The target is the dihydrolipoyllysine-residue acetyltransferase component of a bacterial pyruvate dehydrogenase complex.

Target sequence: MDFAKFGPIETKPLSRIQKISGANLSRNWVMIPHVTFNDECDITELEDFRKTVGKEWEKSGLKISPLAFIIKAAAEALKAFPTFNSSLDGDNLVLKQYYHIGFAADTPNGLVVPVIKDADKKGLRQIAQELTDLSKLAREGKLKPTDMQGATFTISSLGGIGGTSFTPIVNAPEVAILGVCKSQIKPVWNGKEFAPRLMCPLSLSFDHRVIDGAAAARFTVHLGKLLSDVRRLIL

Starting nanobody, numbered sequentially along the chain: EVQLVESGGGLVQAGGSLRLSCVASGITEIPEILAWYRQPPGNERDWVATIVLSYPLYADSVKGRFTVSRDNAKNTLYLQMNSLEPEDTATYYCWDQDNDIWGQGTLVTVSS

Co-folded model of the target and the binder:
């Protein structure tokens, strides 16, 4: 297509990351029959905990973002729902007994997915530290290839930007990906009155060859319960 | 090196109160996460309460009746137990989650 026929143009080469990511995303979109289940969960207490404890941990140099809690919750939810921690390999379903959680990170050269390995064996403080360290390496372009390999489940958070839902693309060979949008205070009926609650939107995309809608709903509801009760994430 | 010693257990009538203490010795750094667990006779050890720095968390069975607190100057963890019920009868243990160290326990008996 000669776009110059229609008006002024400028040509910029894609980065290596953009070329590789584009090819992978196209393959995943075409080859995986995607469905997305949308829900939201109450993180009012989680946010209160994060602010209170976060002020204390910040004195020792540790920042805690909401994503650290979501990674911890995802690792626990995957133990309860092993199919979400699997991969399709021909006629076999490979059930992974390790829990490596990838998180999408924007960089000047494109999207990368650093991986927090053995997330199920790490406390919240360690996950928060690794999240901070990997995010810094991503922005600086210093991630090693091994830092971006081996995820069993991926989280894509747009919480700092906006939106109420989106349809994230599954990162093959994984079978599901969690999208997180911006949390908002909403009036929620408690049986007596409307109370302000901080509600976090969750969008779970999944490979429908492996996961059906009822399973996706149960997983997403369970994940929301973990995020709504901080005791389950600390204990 | 680090040792935890519980005290304050005893016999109390239903509806009564007790305050448990857990004193830490040999500490080089103040633990961030401290907890109370209990083991009823013939049963598994159950979680009671945890304090993360100054933020308390409670099991549903004790919420509103028990209060966990700490005094870092004295290296002491407390459990204030009010409105005690016979089901609260157990050996109570403190746990330093950072170092994975348990105390030897203090027995609480709640009579009807």
């Amino acid at each position: 297509m000669d776009f110059a026929k229609f008006g002024p143009i400028e040509t910029k080469p894609l980065s290596r990351i953009q070329k590789i990511s584009g090819a992978n995303l196209s393959r995943n979109w075409v080859m995986i029959p995607h469905v997305t289940f949308n829900d939201e969960c109450d993180i009012t207490e989680l946010e209160d905990f994060r602010k209170t404890v976060g002020k204390e941990w910040e004195k020792s140099g540790l920042k805690i973002s909401p994503l650290a809690f979501i990674i911890k919750a995802a690792a626990e939810a995957l133990k309860a729902f092993p199919t979400f921690n699997s991969s399709l390999d021909g006629d076999n379903l490979v059930l992974k007994q390790y829990y490596h959680i990838g998180f999408a990170a924007d960089t000047p050269n494109g999207l990368v997915v650093p991986v927090i390995k053995d997330a199920d064996k790490k406390g919240l403080r360690q996950i928060a530290q690794e999240l901070t360290d990997l995010s810094k390496l991503a922005r600086e372009g210093k991630l090693k290839p091994t830092d971006m390999q081996g995820a069993t489940f991926t989280i894509s958070s747009l919480g700092g930007i906006g939106g109420t839902s989106f349809t994230p693309i599954v990162n093959a060979p994984e079978v599901a990906i969690l999208g997180v949008c911006k949390s908002q205070i909403k009036p929620v009926w408690n049986g007596k009155e409307f109370a302000p609650r901080l509600m976090c939107p969750l969008s779970l995309s999944f490979d429908h060859r492996v996961i059906d809608g009822a399973a996706a709903a149960r997983f997403t509801v369970h994940l929301g319960k973990l995020l709504s009760d901080v005791r389950r994430l600390i204990l | 090196e680090v040792q935890l010693v519980e005290s304050g257990g005893g016999l109390v009538q239903a509806g009564g109160s007790l305050r448990l203490s857990c004193v830490a010795s040999g500490i080089t750094e103040i633990p961030e996460i401290l907890a109370w667990y209990r083991q009823p006779p013939g049963n598994e050890r159950d979680w009671v309460a945890t304090i993360v720095l100054s933020y308390p968390l409670y099991a549903d069975s004790v919420k509103g009746r028990f209060t966990v607190s700490r005094d870092n100057a004295k290296n002491t963890l407390y459990l204030q137990m009010n409105s005690l019920e016979p089901e609260d009868t157990a050996t109570y243990y403190c746990w330093d989650q950072d170092n994975d160290i348990w105390g030897q326990g203090t027995l609480v008996t709640v009579s009807s």

All structures and changes in binding described here are predictions, not measurements.

The first mutant, E32W+Y55W+Y58E, is predicted to be strongly deleterious. In the starting design, which serves as the template, E32 of CDR1 hydrogen-bonds to target W57 and forms a salt bridge with target R125. In CDR2, Y55 hydrogen-bonds to target D48 and rests against target F49 and T52, while Y58 makes a backbone hydrogen bond to target R231. With all three replaced, no reliable pose emerges, and no single change can be blamed.

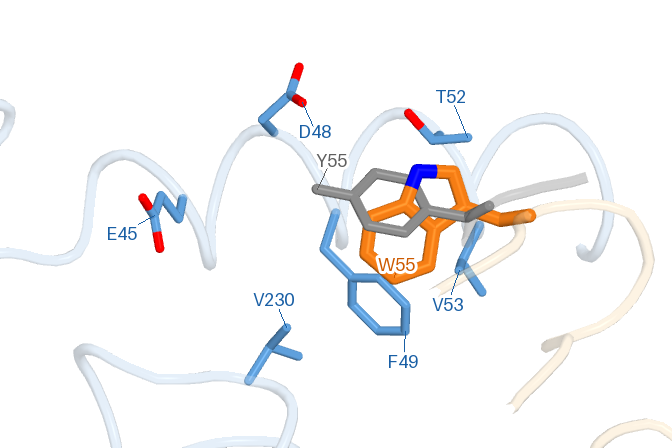
Y55W near target D48, F49 and T52, with the old side chain gray, the new one orange and target residues blue. The close-ups each come from a single predicted structure, whose polar contacts are dashed; a bond that most other predictions lack is treated as absent in the text.

With T50I+Y55F+Q97I, the modelled interface deteriorates. I50 in CDR2 touches target L235 as threonine did, and I97 in CDR3 loses glutamine's marginal contact with target I234. F55 keeps the ring's packing but has no hydroxyl to offer target D48, a plausible cost.

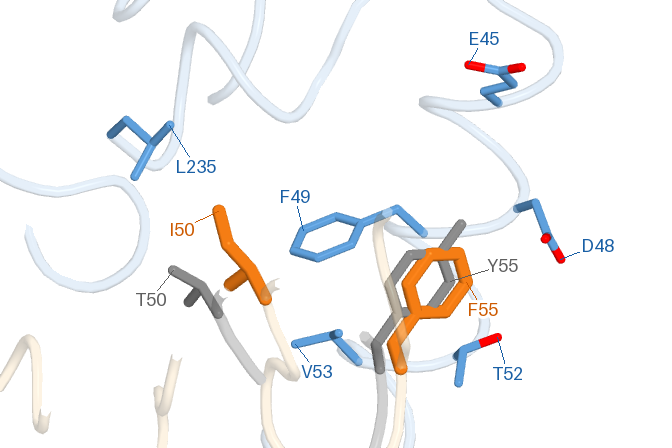
Y55F and T50I with target D48, F49, T52 and L235.

Q97K+D100S is predicted to be beneficial and becomes the template. Where glutamine only grazed target I234, the longer lysine donates a hydrogen bond to its backbone. Position 100 makes no lasting contact before or after, so K97 is the likelier source of the gain, though it is not tested alone.

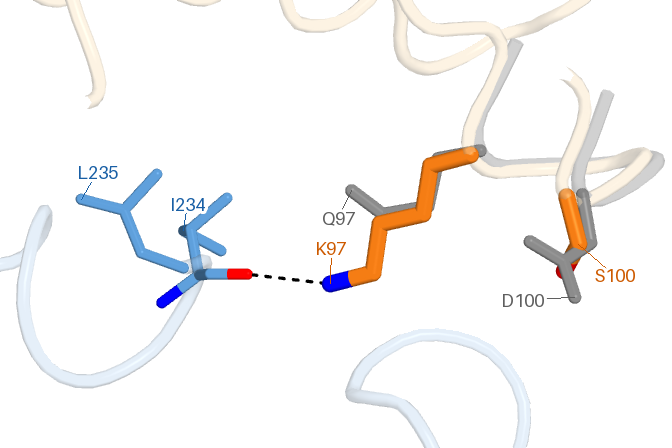
Q97K and D100S with target I234 and L235.

P31L+L53A is predicted to be neutral, and the template stands. Neither residue at CDR1 position 31 engages the target. In CDR2, alanine keeps leucine's contact with target E56 but not with target W57. Binder V52 now reaches that tryptophan and binder S54 gains a backbone hydrogen bond to E56, while the binder's E32 loses its salt bridge. These gains and losses may cancel.

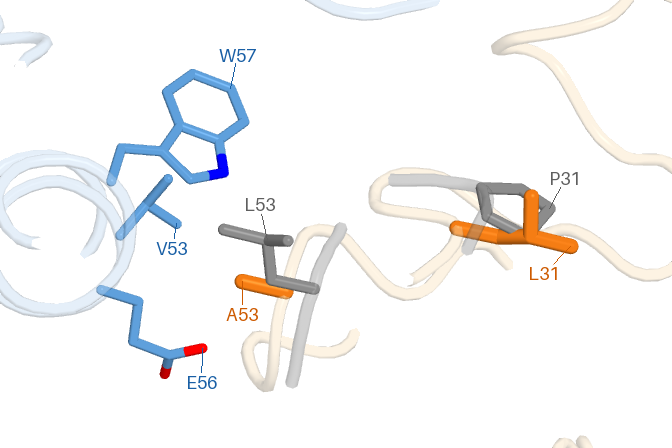
L53A and P31L with target V53, E56 and W57.

L53A+L57I+K97R is far inferior by the score. Binder A53 again lacks the contact with target W57, but I57 in CDR2 still lies against target R231 and I234, and R97 preserves the bond to the I234 backbone. The contacts do not explain so large a decline.

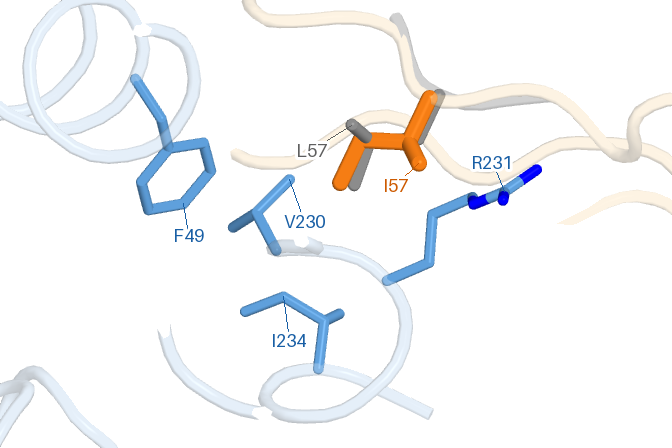
L57I among target F49, V230, R231 and I234.

L53I+Y55G is predicted to be strongly deleterious, and the model finds no dependable binding mode. Isoleucine alters the shape of the side chain that covered target E56 and W57. Glycine removes both the bond to target D48 and the ring lying on target F49, T52 and V53, probably the greater loss.

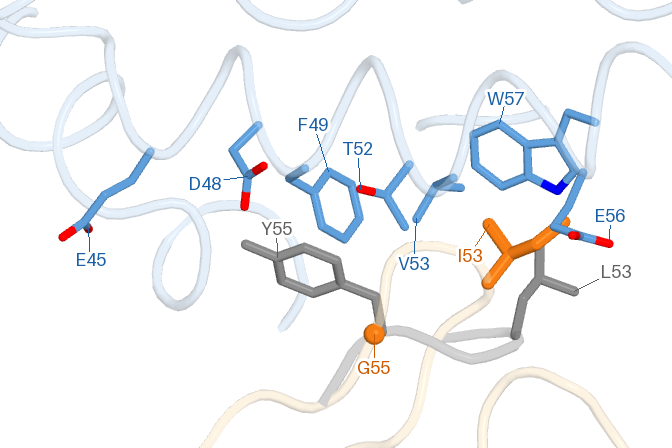
Y55G and L53I, overlaid on the template's pose, with target D48, F49, E56 and W57.

For V52D+Y55A+L57V, the modelled interface deteriorates sharply, again leaving the pose uncertain. Binder V52 had packed against target F49 and V53, nonpolar surroundings that should suit a carboxylate poorly. The other changes delete the tyrosine ring and shorten the leucine that met target R231 and I234.

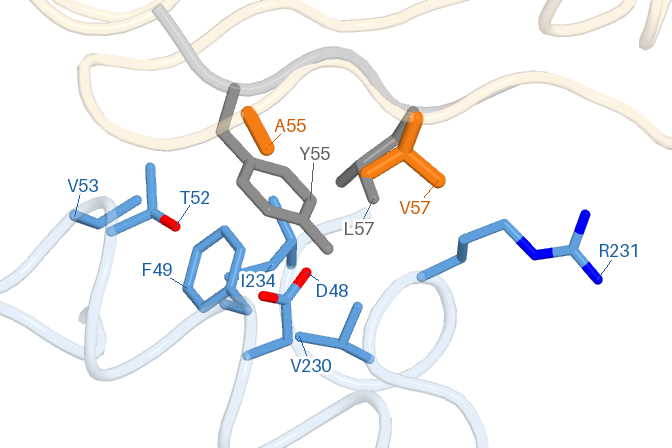
Y55A and L57V, overlaid on the template's pose, with target D48, F49, R231 and I234.

T50L+D98E+N99R is superior by the score, and all three changes are carried forward. Threonine touched only target L235, whereas leucine spans I234 and L235. Binder I33 also gains contact with I234, and binder L57 with target V230. Since CDR3 positions 98 and 99 form no persistent contacts in either model, fuller coverage of this hydrophobic end of the target chain is the simplest interpretation.

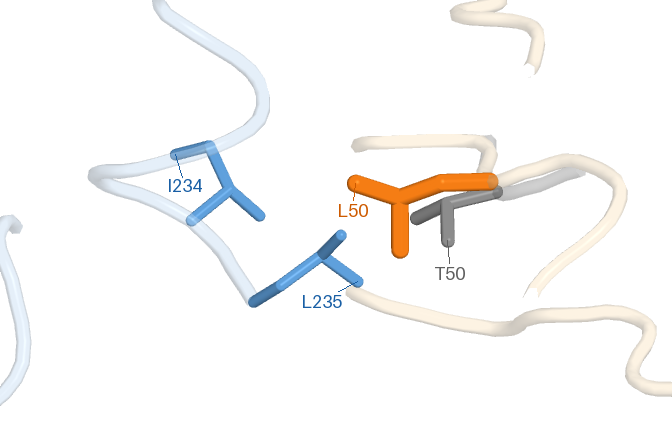
T50L beside target I234 and L235.

L50F+Y55W+Y58K is predicted to be highly deleterious. F50 extends leucine's reach to target V230 and R231, and W55 still hydrogen-bonds to target D48. However, K58 lacks tyrosine's backbone bond to R231, the salt bridge from framework D60 to R231 disappears, and binder L53 leaves target W57. The larger rings may gain contacts at their neighbors' expense.

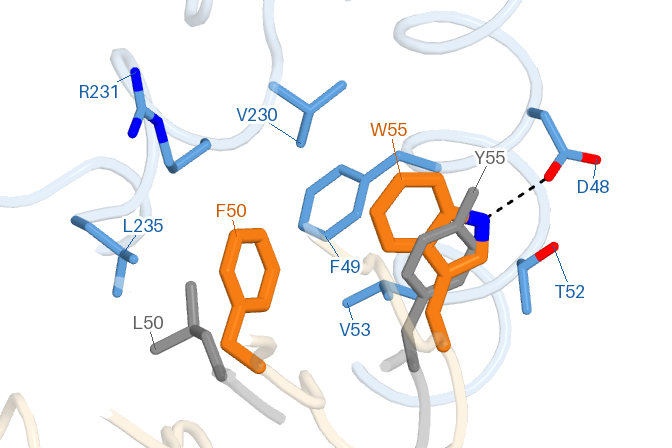
Y55W and L50F with target D48, F49, V230, R231 and L235.

L50T+L53A is inferior by the score. The restored threonine hardly reaches target L235 and gives up I234, as does binder I33. A53 loses target W57, which binder V52 picks up, and the salt bridge from binder E32 to target R125 breaks. The result is consistent with a preference for leucine at position 50, though two positions change.

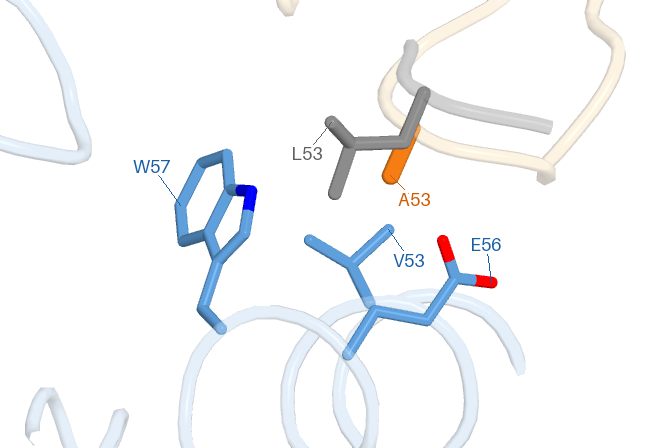
L53A beside target V53, E56 and W57.

The modelled interface deteriorates greatly with L53F+Y55I. F53 covers target E56 and W57 as leucine did. I55 retains target F49 and T52, but loses tyrosine's hydrogen bond to D48 and its contact with target V53. A short, branched side chain seems a poor substitute for the phenol.

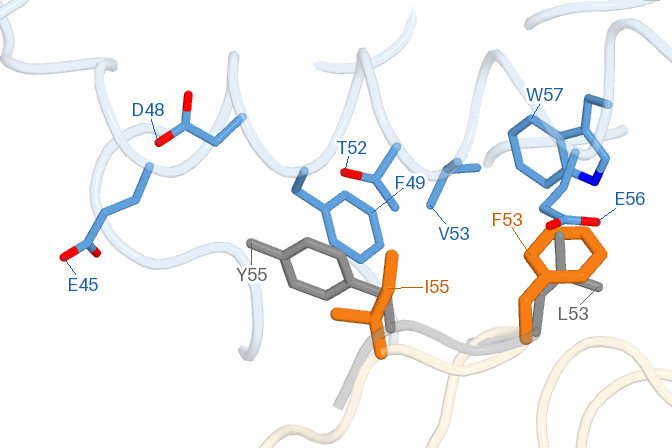
Y55I and L53F with target D48, F49, T52, E56 and W57.

L53F+Y55F+L57I also scores far below the template. F53 adds a contact with target V53, F55 keeps its packing without the bond to target D48, and binder I57 trades target R231 for F49. The nanobody shifts, and its Y58 and D60 both release R231. Hydrophobic packing apparently does not make up for these polar links.

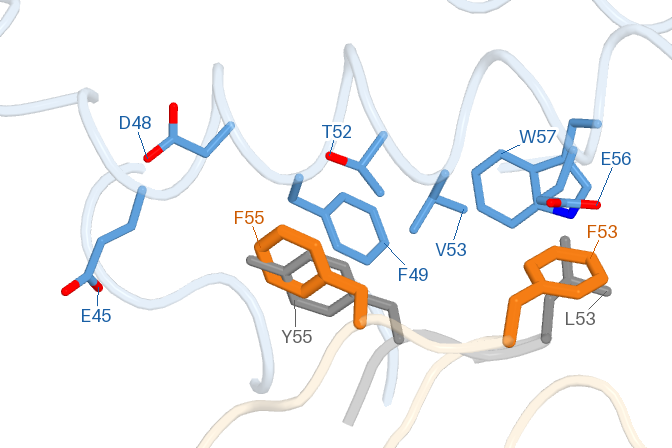
Y55F and L53F with target D48, F49, V53, E56 and W57.

L57Y+A59E is predicted to be strongly deleterious. Binder Y57 keeps target R231 but exchanges V230 for F49. E59 in CDR2 only brushes target R231 and R232, forming no salt bridge despite the complementary charges. Binder Y55 abandons target D48 for E56, which suggests that the new ring displaces it.

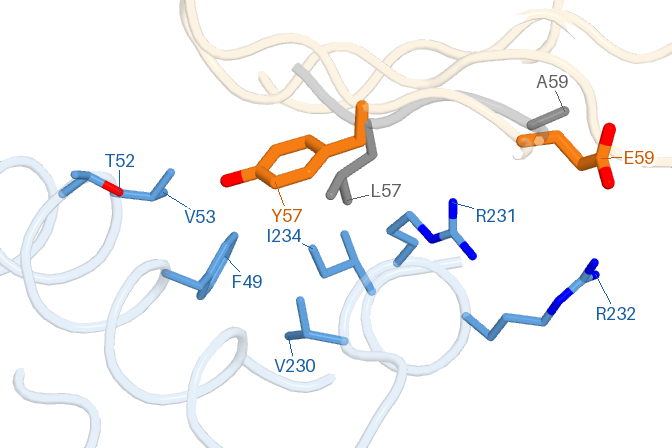
L57Y and A59E with target F49, V230, R231 and R232.

P31L+L53A, now made on the template carrying T50L+D98E+N99R, is predicted to be beneficial and is retained. L31 remains clear of the target. This time A53 keeps both target E56 and W57, binder V52 also meets that tryptophan, and binder S54 hydrogen-bonds to E56 through both backbone and side chain. The smaller residue may let CDR2 settle closer, outweighing the loss of the binder's E32 salt bridge and some packing by its I33 and L57. The same pair was neutral earlier, so its value appears to depend on the background.

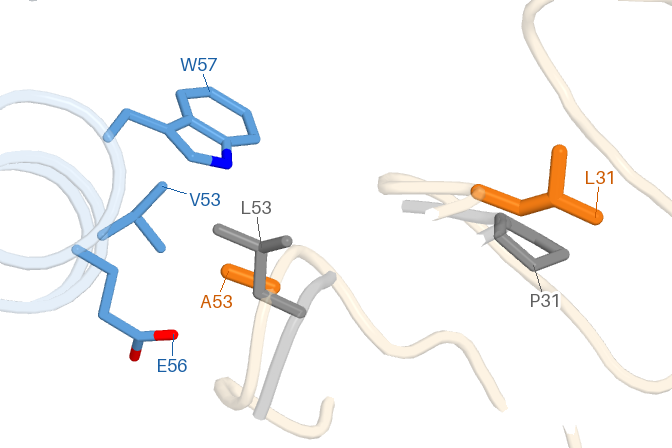
L53A and P31L with target V53, E56 and W57.

E32K+A53V is far inferior by the score. Binder E32 had hydrogen-bonded to target W57 and lain against target R125. Lysine holds neither, perhaps because it cannot accept that bond and is repelled by the arginine. Valine at binder position 53 keeps only target E56, while binder V52 loses the tryptophan and S54 loses its bonds to E56.

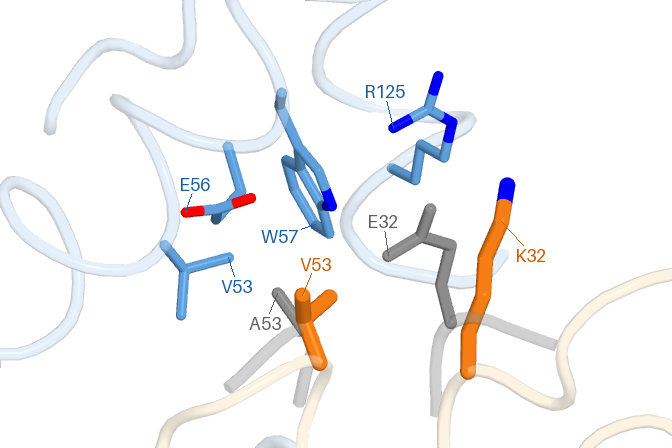
A53V and E32K with target V53, E56, W57 and R125.

The best design is therefore P31L+T50L+L53A+Q97K+D98E+N99R+D100S, far superior to the start by the score and with a confidently predicted interface. In its model, binder K97 bonds to the backbone of both target I234 and L235, and binder E98 forms a salt bridge with target R125 that was absent when the change was introduced.

Final sequence: EVQLVESGGGLVQAGGSLRLSCVASGITEILEILAWYRQPPGNERDWVALIVASYPLYADSVKGRFTVSRDNAKNTLYLQMNSLEPEDTATYYCWDKERSIWGQGTLVTVSS

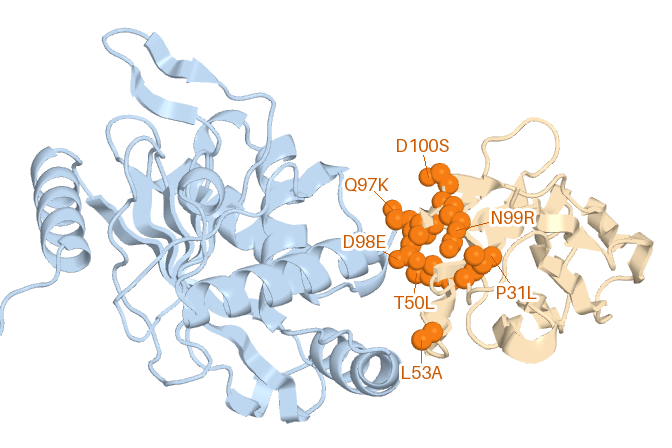
The final complex, with the target pale blue, the binder pale orange and side chains that differ from the start as orange spheres.

For this target, the predictions favor a binder whose CDR2 lies closely along the helix running from D48 to W57. Binder position 55 is best left as tyrosine, with its ring on target F49, T52 and V53 and its hydroxyl on D48. Every mutant replacing it fares worse, although each carries other changes. Beside it, the models favor compact, nonpolar V52 and, in the right background, A53, with S54 bonding to target E56. Binder E32 supplies a hydrogen-bond acceptor for target W57.

At the end of the target chain, the predictions favor leucine at binder position 50 to cover I234 and L235, and lysine at 97 to reach their backbone. Target R231 is held by the binder's W47 and L57, a backbone bond from Y58 and the charge of D60. The changes to avoid, on this computed evidence, are those that crowd binder positions 50 and 57 with aromatic rings, put a charge at 52, reverse the charge at 32, or give up the polar links to target D48 and R231 for more packing.